Client: The target is LolA, the outer membrane lipoprotein carrier protein, from Bacteriovoracales.

Its sequence, possibly a single domain, is: MKKLLPILMISNMALGFVPRSFSTQYKQIVKNQLTGTPKESTGRFDYEYPGKLRLEQKGSDALVYVTNEKTTWISRDGFMPGDPAEIIIHKGSDKGLSNFFDLLKNGLKSNKNYKVKDGDNYSVLVFSETSVKSTGVVETKLTFKKGKKEFSNITSIDINYADGKVVKLELSNVKNESFQAKHFILNVPKNANVSYQ

My starting binder is this nanobody: EVQLVESGGGLVQPGGSLRLSCAASGFDLISPGDGWFRQAPGQEREFVAAISLRVGAADYSDSAEGRFTISRDNAKNTVYLQMNSLKPEDTGVYFCARELLIFLPPYELVWGQGTQVTVSS

Predicted starting complex, target first:
């Protein structure tokens, strides 16, 4: 059984750098597009390969963002307490954060989507022209805790976009979890203001 | 499909006042923030004022502070810029901008086409 164990170990390691499904807390740091100052947003998101993401952002810019391969929902509470929720529904998946994690399943080994440059506690992914066209991302830096370069040890992801935008995602409490399919479907309240796009 | 239409620009003498309007159409989503920018000929577009949706807090550039007031009428989906004590240095094209809640990240801005403000005697 030792020969089968190496095959099983390779299969487990080949499950992908990103777990098939996980949850995390996050802090996002971007440049405020209106004022030019740093803007921090916090929340949590759940991911499941392929293309499924549920993100819940806290604070004054609170929202719920849900996507799967068929539909994307963006939901906010109304202006005043008691106002109906405002919901945008897009047909199809988006090319945002869920697609980014889909690509990361190829791990820290150069592939058709990106070249990998390794450092001591970080890896830099330089995206191919095709991947830049599909994602808008030119480069990503993954920073790790001391130890193995594995997904659960990521402390931050710096994402450089082709248009010059820079996003820093700090992750914490990454947990491998399973989700029911309905988790990646937004329950639309009866009285919501819905816009289809 | 979001569209922003500015109005209220024009020619005014120094010390005068103008009120700019920016009407939004084409979607039902409440934006997290709106702003005004201006661009003089040969210059980069510069920040003038911004208003936060839920808090209602306003931020101003140094040149606008004390003279300009940004406000929002949610019922009309319109943001305003009241400009008082206008100076020749305020001359330029004024653009409104709105944060778009489509994707995280990156945030995107939607821009209007702009309205000309000319301050001259």
């Amino acid at each position: 059984m030792k020969k089968l164990l190496p095959i099983l170990m390779i299969s487990n390691m080949a499950l992908g750098f990103v777990p098939r499904s996980f949850s995390t807390q996050y802090k996002q740091i971007v440049k405020n597009q209106l004022t030019g100052t740093p803007k921090e947003s916090t929340g949590r998101f759940d991911y499941e390969y392929p293309g499924k993401l549920r993100l819940e952002q806290k604070g004054s810019d609170a929202l719920v963002y849900v996507t799967n391969e068929k539909t994307t929902w963006i939901s906010r509470d109304g202006f005043m307490p008691g106002d109906p929720a405002e919901i945008i529904i897009h047909k199809g998946s988006d090319k945002g954060l869920s697609n980014f994690f889909d690509l990361l399943k190829n791990g820290l080994k150069s592939n058709k989507n990106y070249k990998v440059k390794d450092g001591d506690n970080y890896s830099v992914l330089v995206f191919s022209e095709t991947s830049v066209k599909s994602t808008g991302v030119v480069e990503t830096k993954l920073t790790f805790k001391k130890g193995k370069k594995e997904f659960s040890n990521i402390t931050s992801i710096d994402i450089n976009y082709a248009d010059g935008k820079v996003v820093k995602l700090e992750l914490s409490n990454v947990k491998n979890e399973s989700f029911q399919a309905k988790h990646f479907i937004l329950n639309v309240p009866k009285n919501a203001n819905v816009s289809y796009q | 499909e979001v569209q922003l239409v500015e109005s209220g620009g024009g020619l005014v003498q120094p010390g005068g006042s103008l009120r700019l309007s920016c009407a939004a159409s084409g979607f039902d989503l409440i934006s997290p923030g709106d702003g005004w920018f201006r661009q003089a000929p040969g210059q980069e577009r510069e920040f003038v004022a911004a208003i936060s949706l839920r808090v209602g807090a306003a931020d101003y550039s140094d040149s606008a502070e004390g003279r300009f007031t940004i406000s929002r009428d949610n019922a009309k989906n319109t943001v305003y810029l009241q400009m008082n004590s206008l100076k020749p240095e305020d001359t330029g094209v004024y653009f409104c901008a709105r944060e778009l809640l489509i994707f995280l990240p990156p945030y995107e801005l939607v821009w209007g086409q702009g309205t000309q403000v000319t301050v001259s005697s």

What does the site look like?

Consultant: It spans several strands and loops, mixing hydrophobic target residues such as L34, I74 and F79 with charged ones such as K39, R76 and K165. Numbering is sequential along each chain, with no antibody scheme. Every structure, gain, loss and tie here is a computational estimate, not a measurement.

Client: Compare each mutant with the incumbent, the best design so far. Does F103L leave predicted binding increased, decreased or unchanged?

Consultant: Essentially unchanged. In the binder's CDR3, phenylalanine only grazes target Y65, whereas leucine packs against target L55 and Y65. Binder I30 also picks up target I74. The added contacts bring no clear advantage, so the start remains the incumbent.

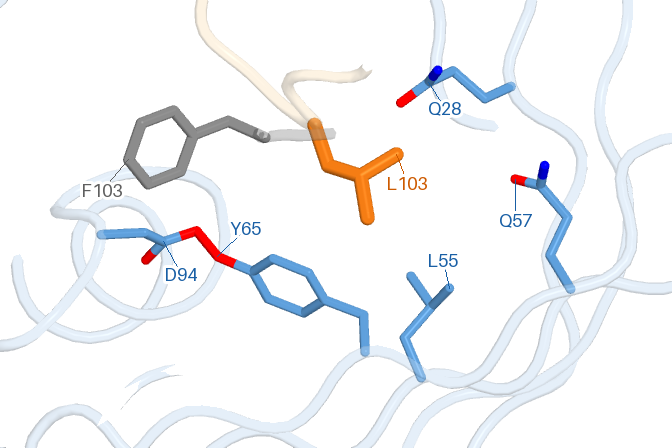
F103L, with the old side chain gray, the new one orange, and target residues including L55 and Y65 blue. Throughout, dashed lines are the polar contacts of just the one model drawn; the text follows the consensus of the predictions, so the two can differ.

Client: True or false: R54K is predicted to impair recognition of the target.

Consultant: True, predicted recognition suffers. This CDR2 arginine hydrogen-bonds to the backbone of target D77 and G78, despite the like charge of target R76 nearby. The lysine mutant has no reliable pose, so its contacts cannot be read. Arginine's broad guanidinium group may offer bonding geometry that positive charge alone cannot replace. R54 stays.

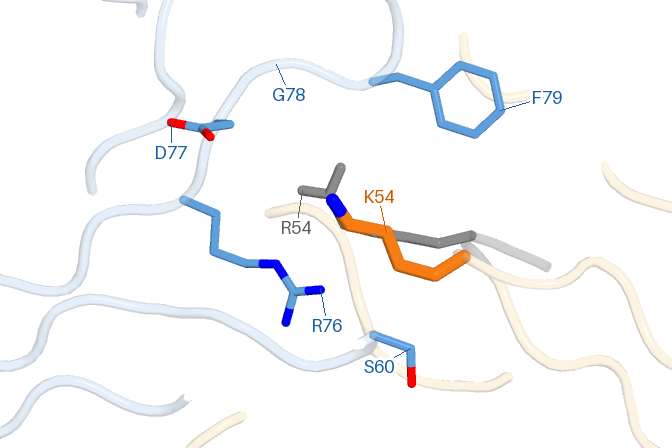
R54K beside target R76, D77, G78 and F79.

Client: Relative to the incumbent, is the D28N mutant a tighter or a looser binder?

Consultant: Tighter, by prediction. The CDR1 aspartate brushes target E86, while asparagine brushes target S195. Such faint contacts explain little, though removing a negative charge near a glutamate may relieve repulsion. D28N is carried forward.

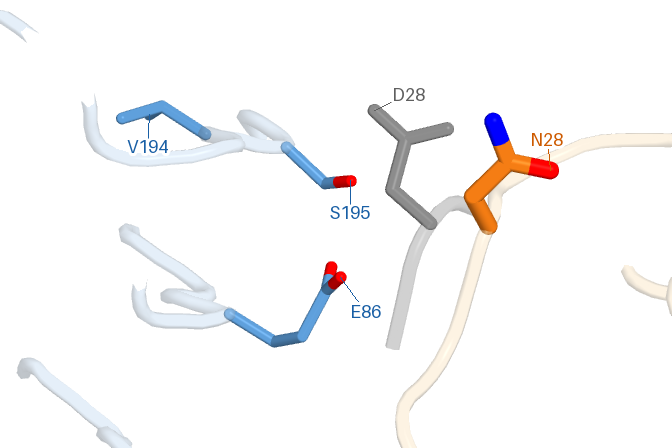
D28N with target E86, V194 and S195.

Client: Characterise the effect of I102V on binding.

Consultant: Neutral: modelled binding is about the same. Neither isoleucine nor the smaller valine keeps a consistent contact with the target from this CDR3 position, so trimming one carbon probably has little to disturb. The incumbent stands.

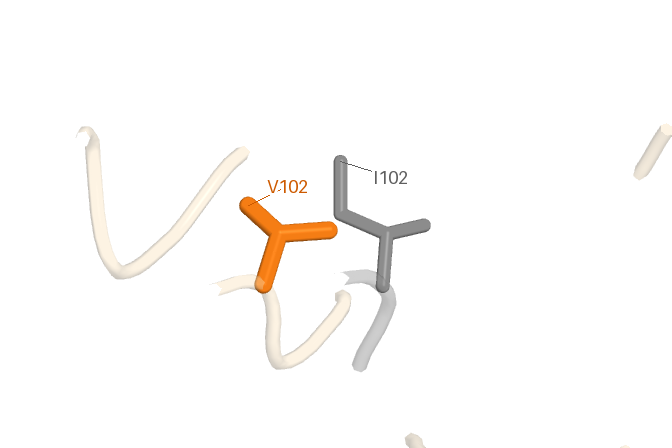
I102V, with the old binder overlaid on the new pose and no target residue near enough to draw.

Client: Does P106F confer improved recognition of the target?

Consultant: Yes, predicted recognition improves. The CDR3 proline rests against target Y161 and K165; phenylalanine keeps both and extends to V166 and V167. Its neighbours adjust too: binder F103 gains target K95 and binder L104 gains target L55 and Y65, while binder L101 leaves target L63 and binder P105 leaves target Y161. A larger hydrophobic face and a freer backbone may seat the loop better. P106F joins D28N.

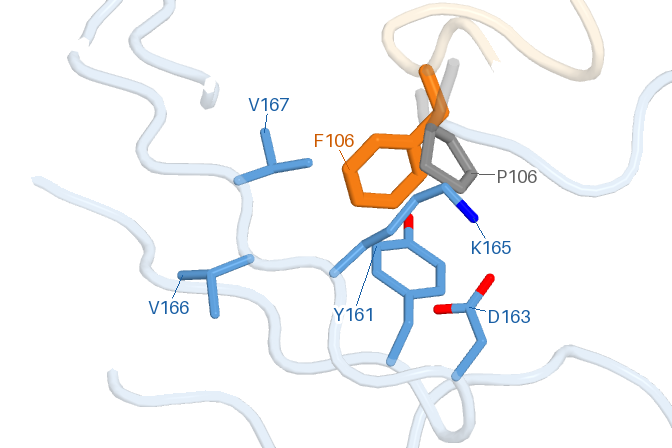
P106F beside target Y161, K165, V166 and V167.

Client: What's the binding verdict on D34V?

Consultant: Unfavourable: weaker predicted binding. Both side chains at this CDR1 position only skim target L34, and binder Y107 even gains a backbone hydrogen bond to target Q33. The contacts don't explain the loss. The binder keeps D34.

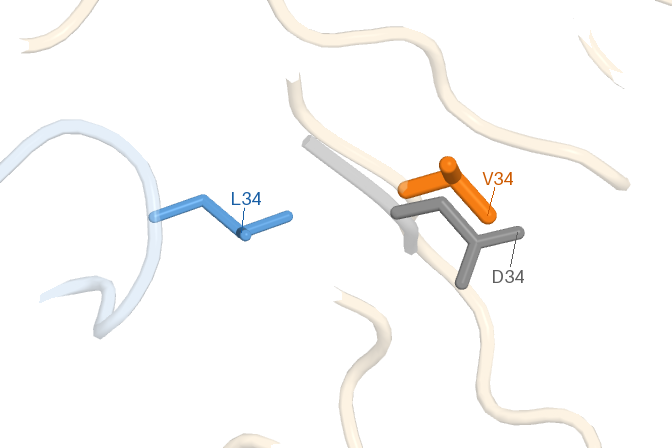
Binder edit D34V next to target L34.

Client: Classify binding after A50I as increased, decreased or unchanged.

Consultant: Greatly decreased, in the prediction. Alanine and isoleucine both meet target L34 from CDR2, but with isoleucine, the binder's framework F47 loses its packing against target L34 and T35. My inference is that the branched side chain crowds a spot where a methyl group lets the target loop nestle against the framework. A50 stays.

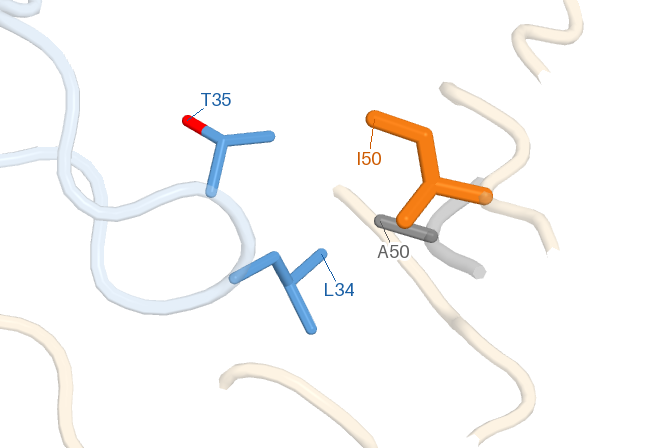
A50I with target L34 and T35.

Client: Suppose I say I30G would impair recognition. Is that true?

Consultant: Not true; predicted recognition holds steady. The CDR1 isoleucine lies against target I74, R76, E86, I87 and I88, whereas glycine uses its backbone to hydrogen-bond with R76 and E86. Binder F27 gains target N193 and S195, and binder L29 gains target I88, although binder R54 stops packing against target R76. The new contacts may offset the missing side chain. The incumbent keeps I30.

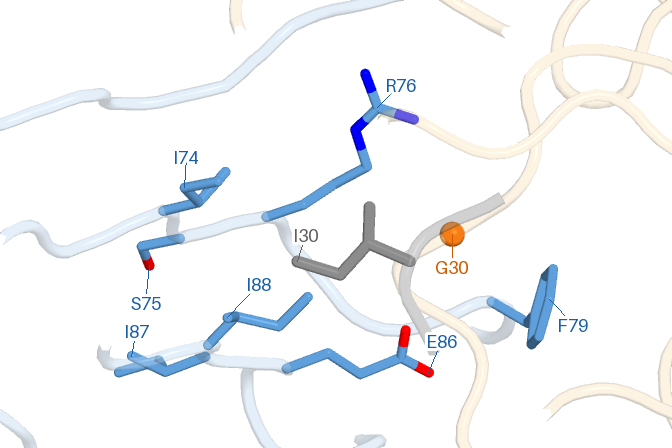
I30G among target I74, R76, E86, I87 and I88.

Client: Is the L101Y mutant tighter or looser than the incumbent?

Consultant: Far looser, as modelled. Both residues contact target I74 from CDR3, but with tyrosine, binder F103 loses target K95. That alone hardly explains so large a drop; perhaps the long, rigid ring and its hydroxyl fit poorly where leucine sits. L101 stays.

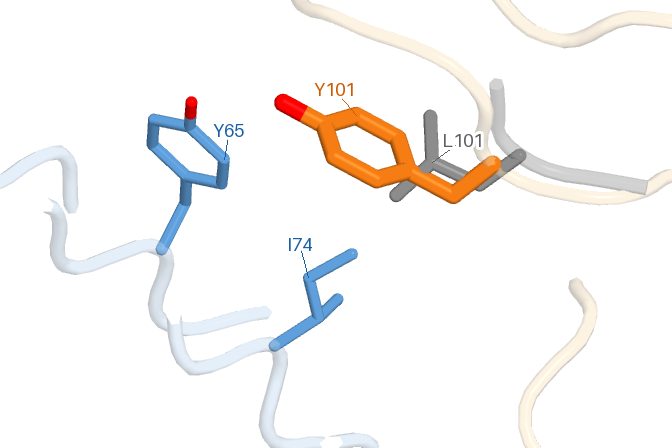
L101Y beside target Y65 and I74.

Client: How would you characterise the effect of F27H?

Consultant: Neutral: computed binding hardly moves. Phenylalanine and histidine each make only glancing contact with target S195, so this CDR1 position seems to accept a more polar ring. The incumbent is unchanged.

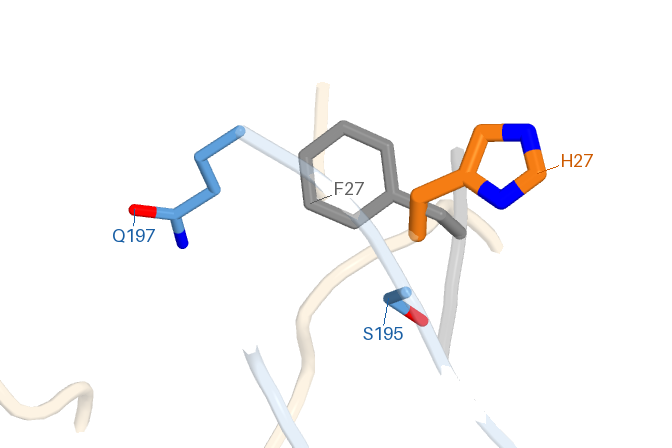
F27H near target S195 and Q197.

Client: Does F27L improve recognition?

Consultant: No; predicted recognition is about the same. Where phenylalanine just reaches target S195, leucine packs against target E86, I88 and S195. Binder L29 gains target F79, while binder P105 loses target V30. With histidine also tying, binder position 27 appears tolerant, and extra contact there need not help. F27 remains.

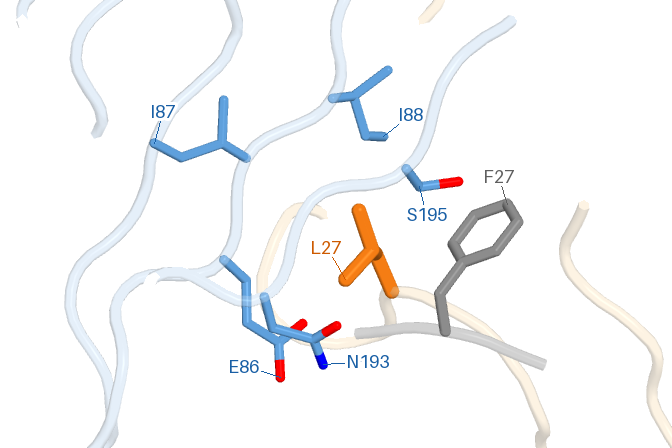
F27L with target E86, I88 and S195, the old binder overlaid on the new pose.

Client: What's the verdict on P105A?

Consultant: Unfavourable: binding is expected to weaken. This CDR3 proline nestles against target Q28, V30, L97 and V167, while alanine merely grazes V30 and V167. Binder L104 gains target L97, but that apparently cannot make up for the ring's packing or its restraint on the backbone. P105 is retained.

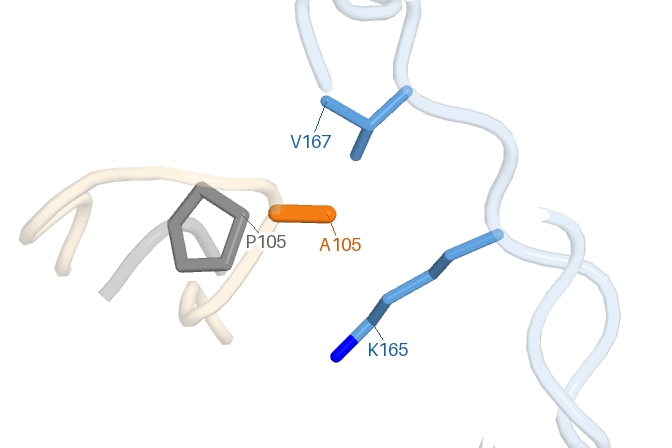
P105A with target K165 and V167, the old binder overlaid on the new pose.

Client: Classify the effect of P32Q: is binding increased, decreased or unchanged?

Consultant: Increased, by a large predicted margin. The CDR1 proline scarcely reaches target K39 and R76, whereas glutamine hydrogen-bonds to R76. CDR3 shifts as well: binder F103 trades target K95 for T72 and H90, binder L104 gains target L97, and binder P105 gives up target Q28 and V30. An amide suits an arginine partner, though freeing the backbone from proline could also contribute. P32Q joins D28N and P106F in the incumbent.

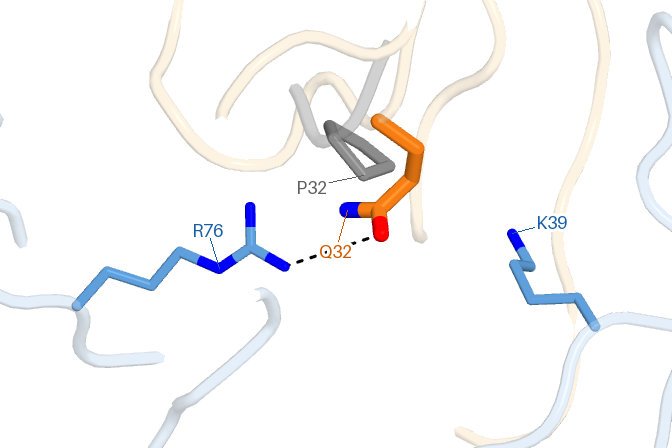
P32Q beside target K39 and R76.

Client: True or false: P105T would impair recognition.

Consultant: True, and the predicted loss is large. Proline now sits against target G96, L97 and V167; threonine meets target Q28 instead. Binder F103 loses target T72 and H90, and binder L104 loses its backbone hydrogen bond to target Y65. Since alanine also fares worse, proline probably both fills this spot and shapes CDR3 for its neighbours. It stays.

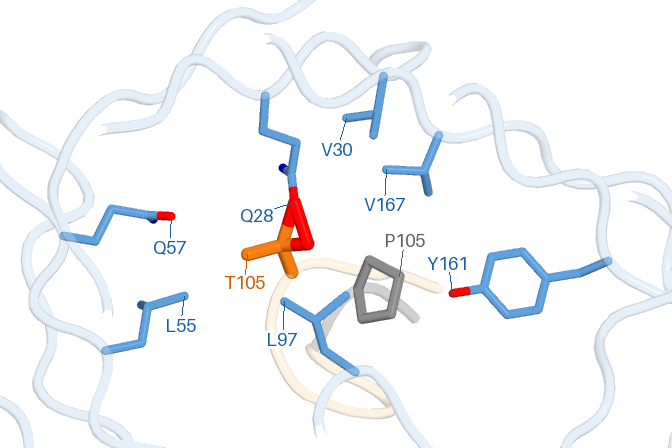
P105T among target Q28, V30, L97 and V167.

Client: Against the incumbent, is the Q32W mutant tighter or looser?

Consultant: Neither; predicted affinity roughly matches. Tryptophan replaces glutamine's hydrogen bond to target R76 with packing against target L63 and R76. That bond therefore seems replaceable. What the two residues share, and what may matter, is reach toward R76 and freedom from proline's constraint. The incumbent keeps Q32.

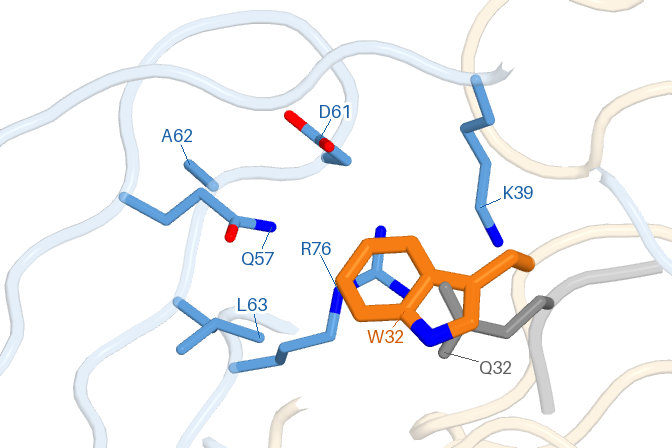
Q32W with target K39, L63 and R76.

Client: Characterise the effect of F106P on binding.

Consultant: Strongly unfavourable: modelled binding suffers badly. In the incumbent, phenylalanine lies against target G96 and Y161; the restored proline meets target Y161, K165 and V167. Binder L29 gains target I88, binder L101 swaps target I74 for L63, and binder I102 makes a backbone hydrogen bond to target Q28. However, binder Q32 loses its bond to target R76, and binder F103 loses target T72. This position may thus influence how both CDR1 and CDR3 sit. Phenylalanine beats proline in both backgrounds and is kept.

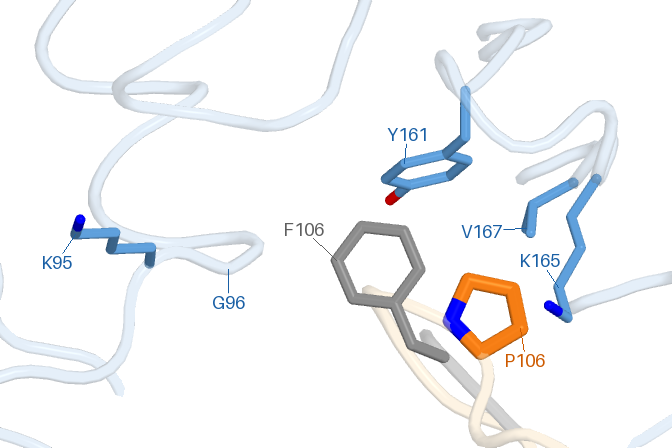
F106P beside target G96, Y161, K165 and V167.

Client: Does Y107N confer improved recognition?

Consultant: No, predicted recognition worsens sharply. The CDR3 tyrosine leans on target V30 and K39, whereas asparagine offers a backbone hydrogen bond to target Q33. Packing also disappears between binder L29 and target E86, binder F103 and target T72, and binder L104 and target L97. A small amide probably cannot replace the ring's broad surface. Y107 stays.

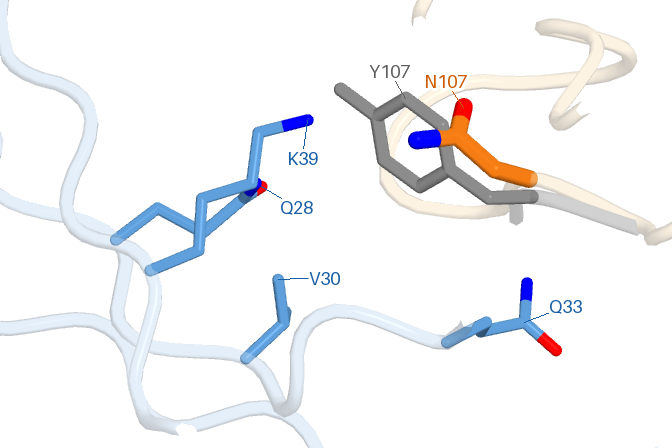
Y107N with target V30, Q33 and K39.

Client: Which design is best overall?

Consultant: The one carrying D28N, P32Q and P106F, which is predicted to bind far better than the start and has a confidently modelled interface.

Its sequence is: EVQLVESGGGLVQPGGSLRLSCAASGFNLISQGDGWFRQAPGQEREFVAAISLRVGAADYSDSAEGRFTISRDNAKNTVYLQMNSLKPEDTGVYFCARELLIFLPFYELVWGQGTQVTVSS

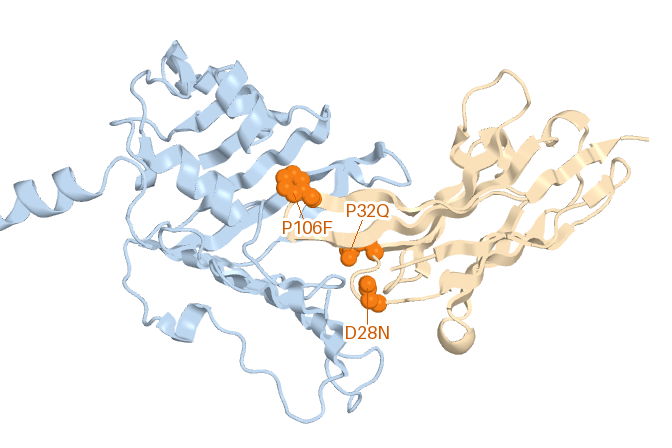
The whole final complex, with the target pale blue, the binder pale orange, and the side chains from D28N, P32Q and P106F as orange spheres.

Client: So what does this target want from a binder?

Consultant: The predictions favour a largely hydrophobic CDR3: leucine at 101 against target I74, proline at 105 against target L97 and V167, phenylalanine at 106 against target Y161, and tyrosine at 107 against target V30 and K39. Binder L104 adds packing and backbone hydrogen bonds, and binder E99 and E108 form salt bridges with target K39 and K165, though no edit tests those three.

In CDR1, they favour neutral asparagine over aspartate at 28, and glutamine or tryptophan at 32, reaching target R76. In CDR2, they favour arginine at 54 for the backbone of target D77, and a small alanine at 50, which shares target L34 with the binder's framework F37 and F47. Binder positions 27, 30, 102 and 103 tolerate the replacements discussed.

On the binder, the predictions argue against proline at 32 or 106, valine at 34, lysine at 54, the extra bulk of isoleucine at 50 or tyrosine at 101, and giving up the rings at 105 and 107.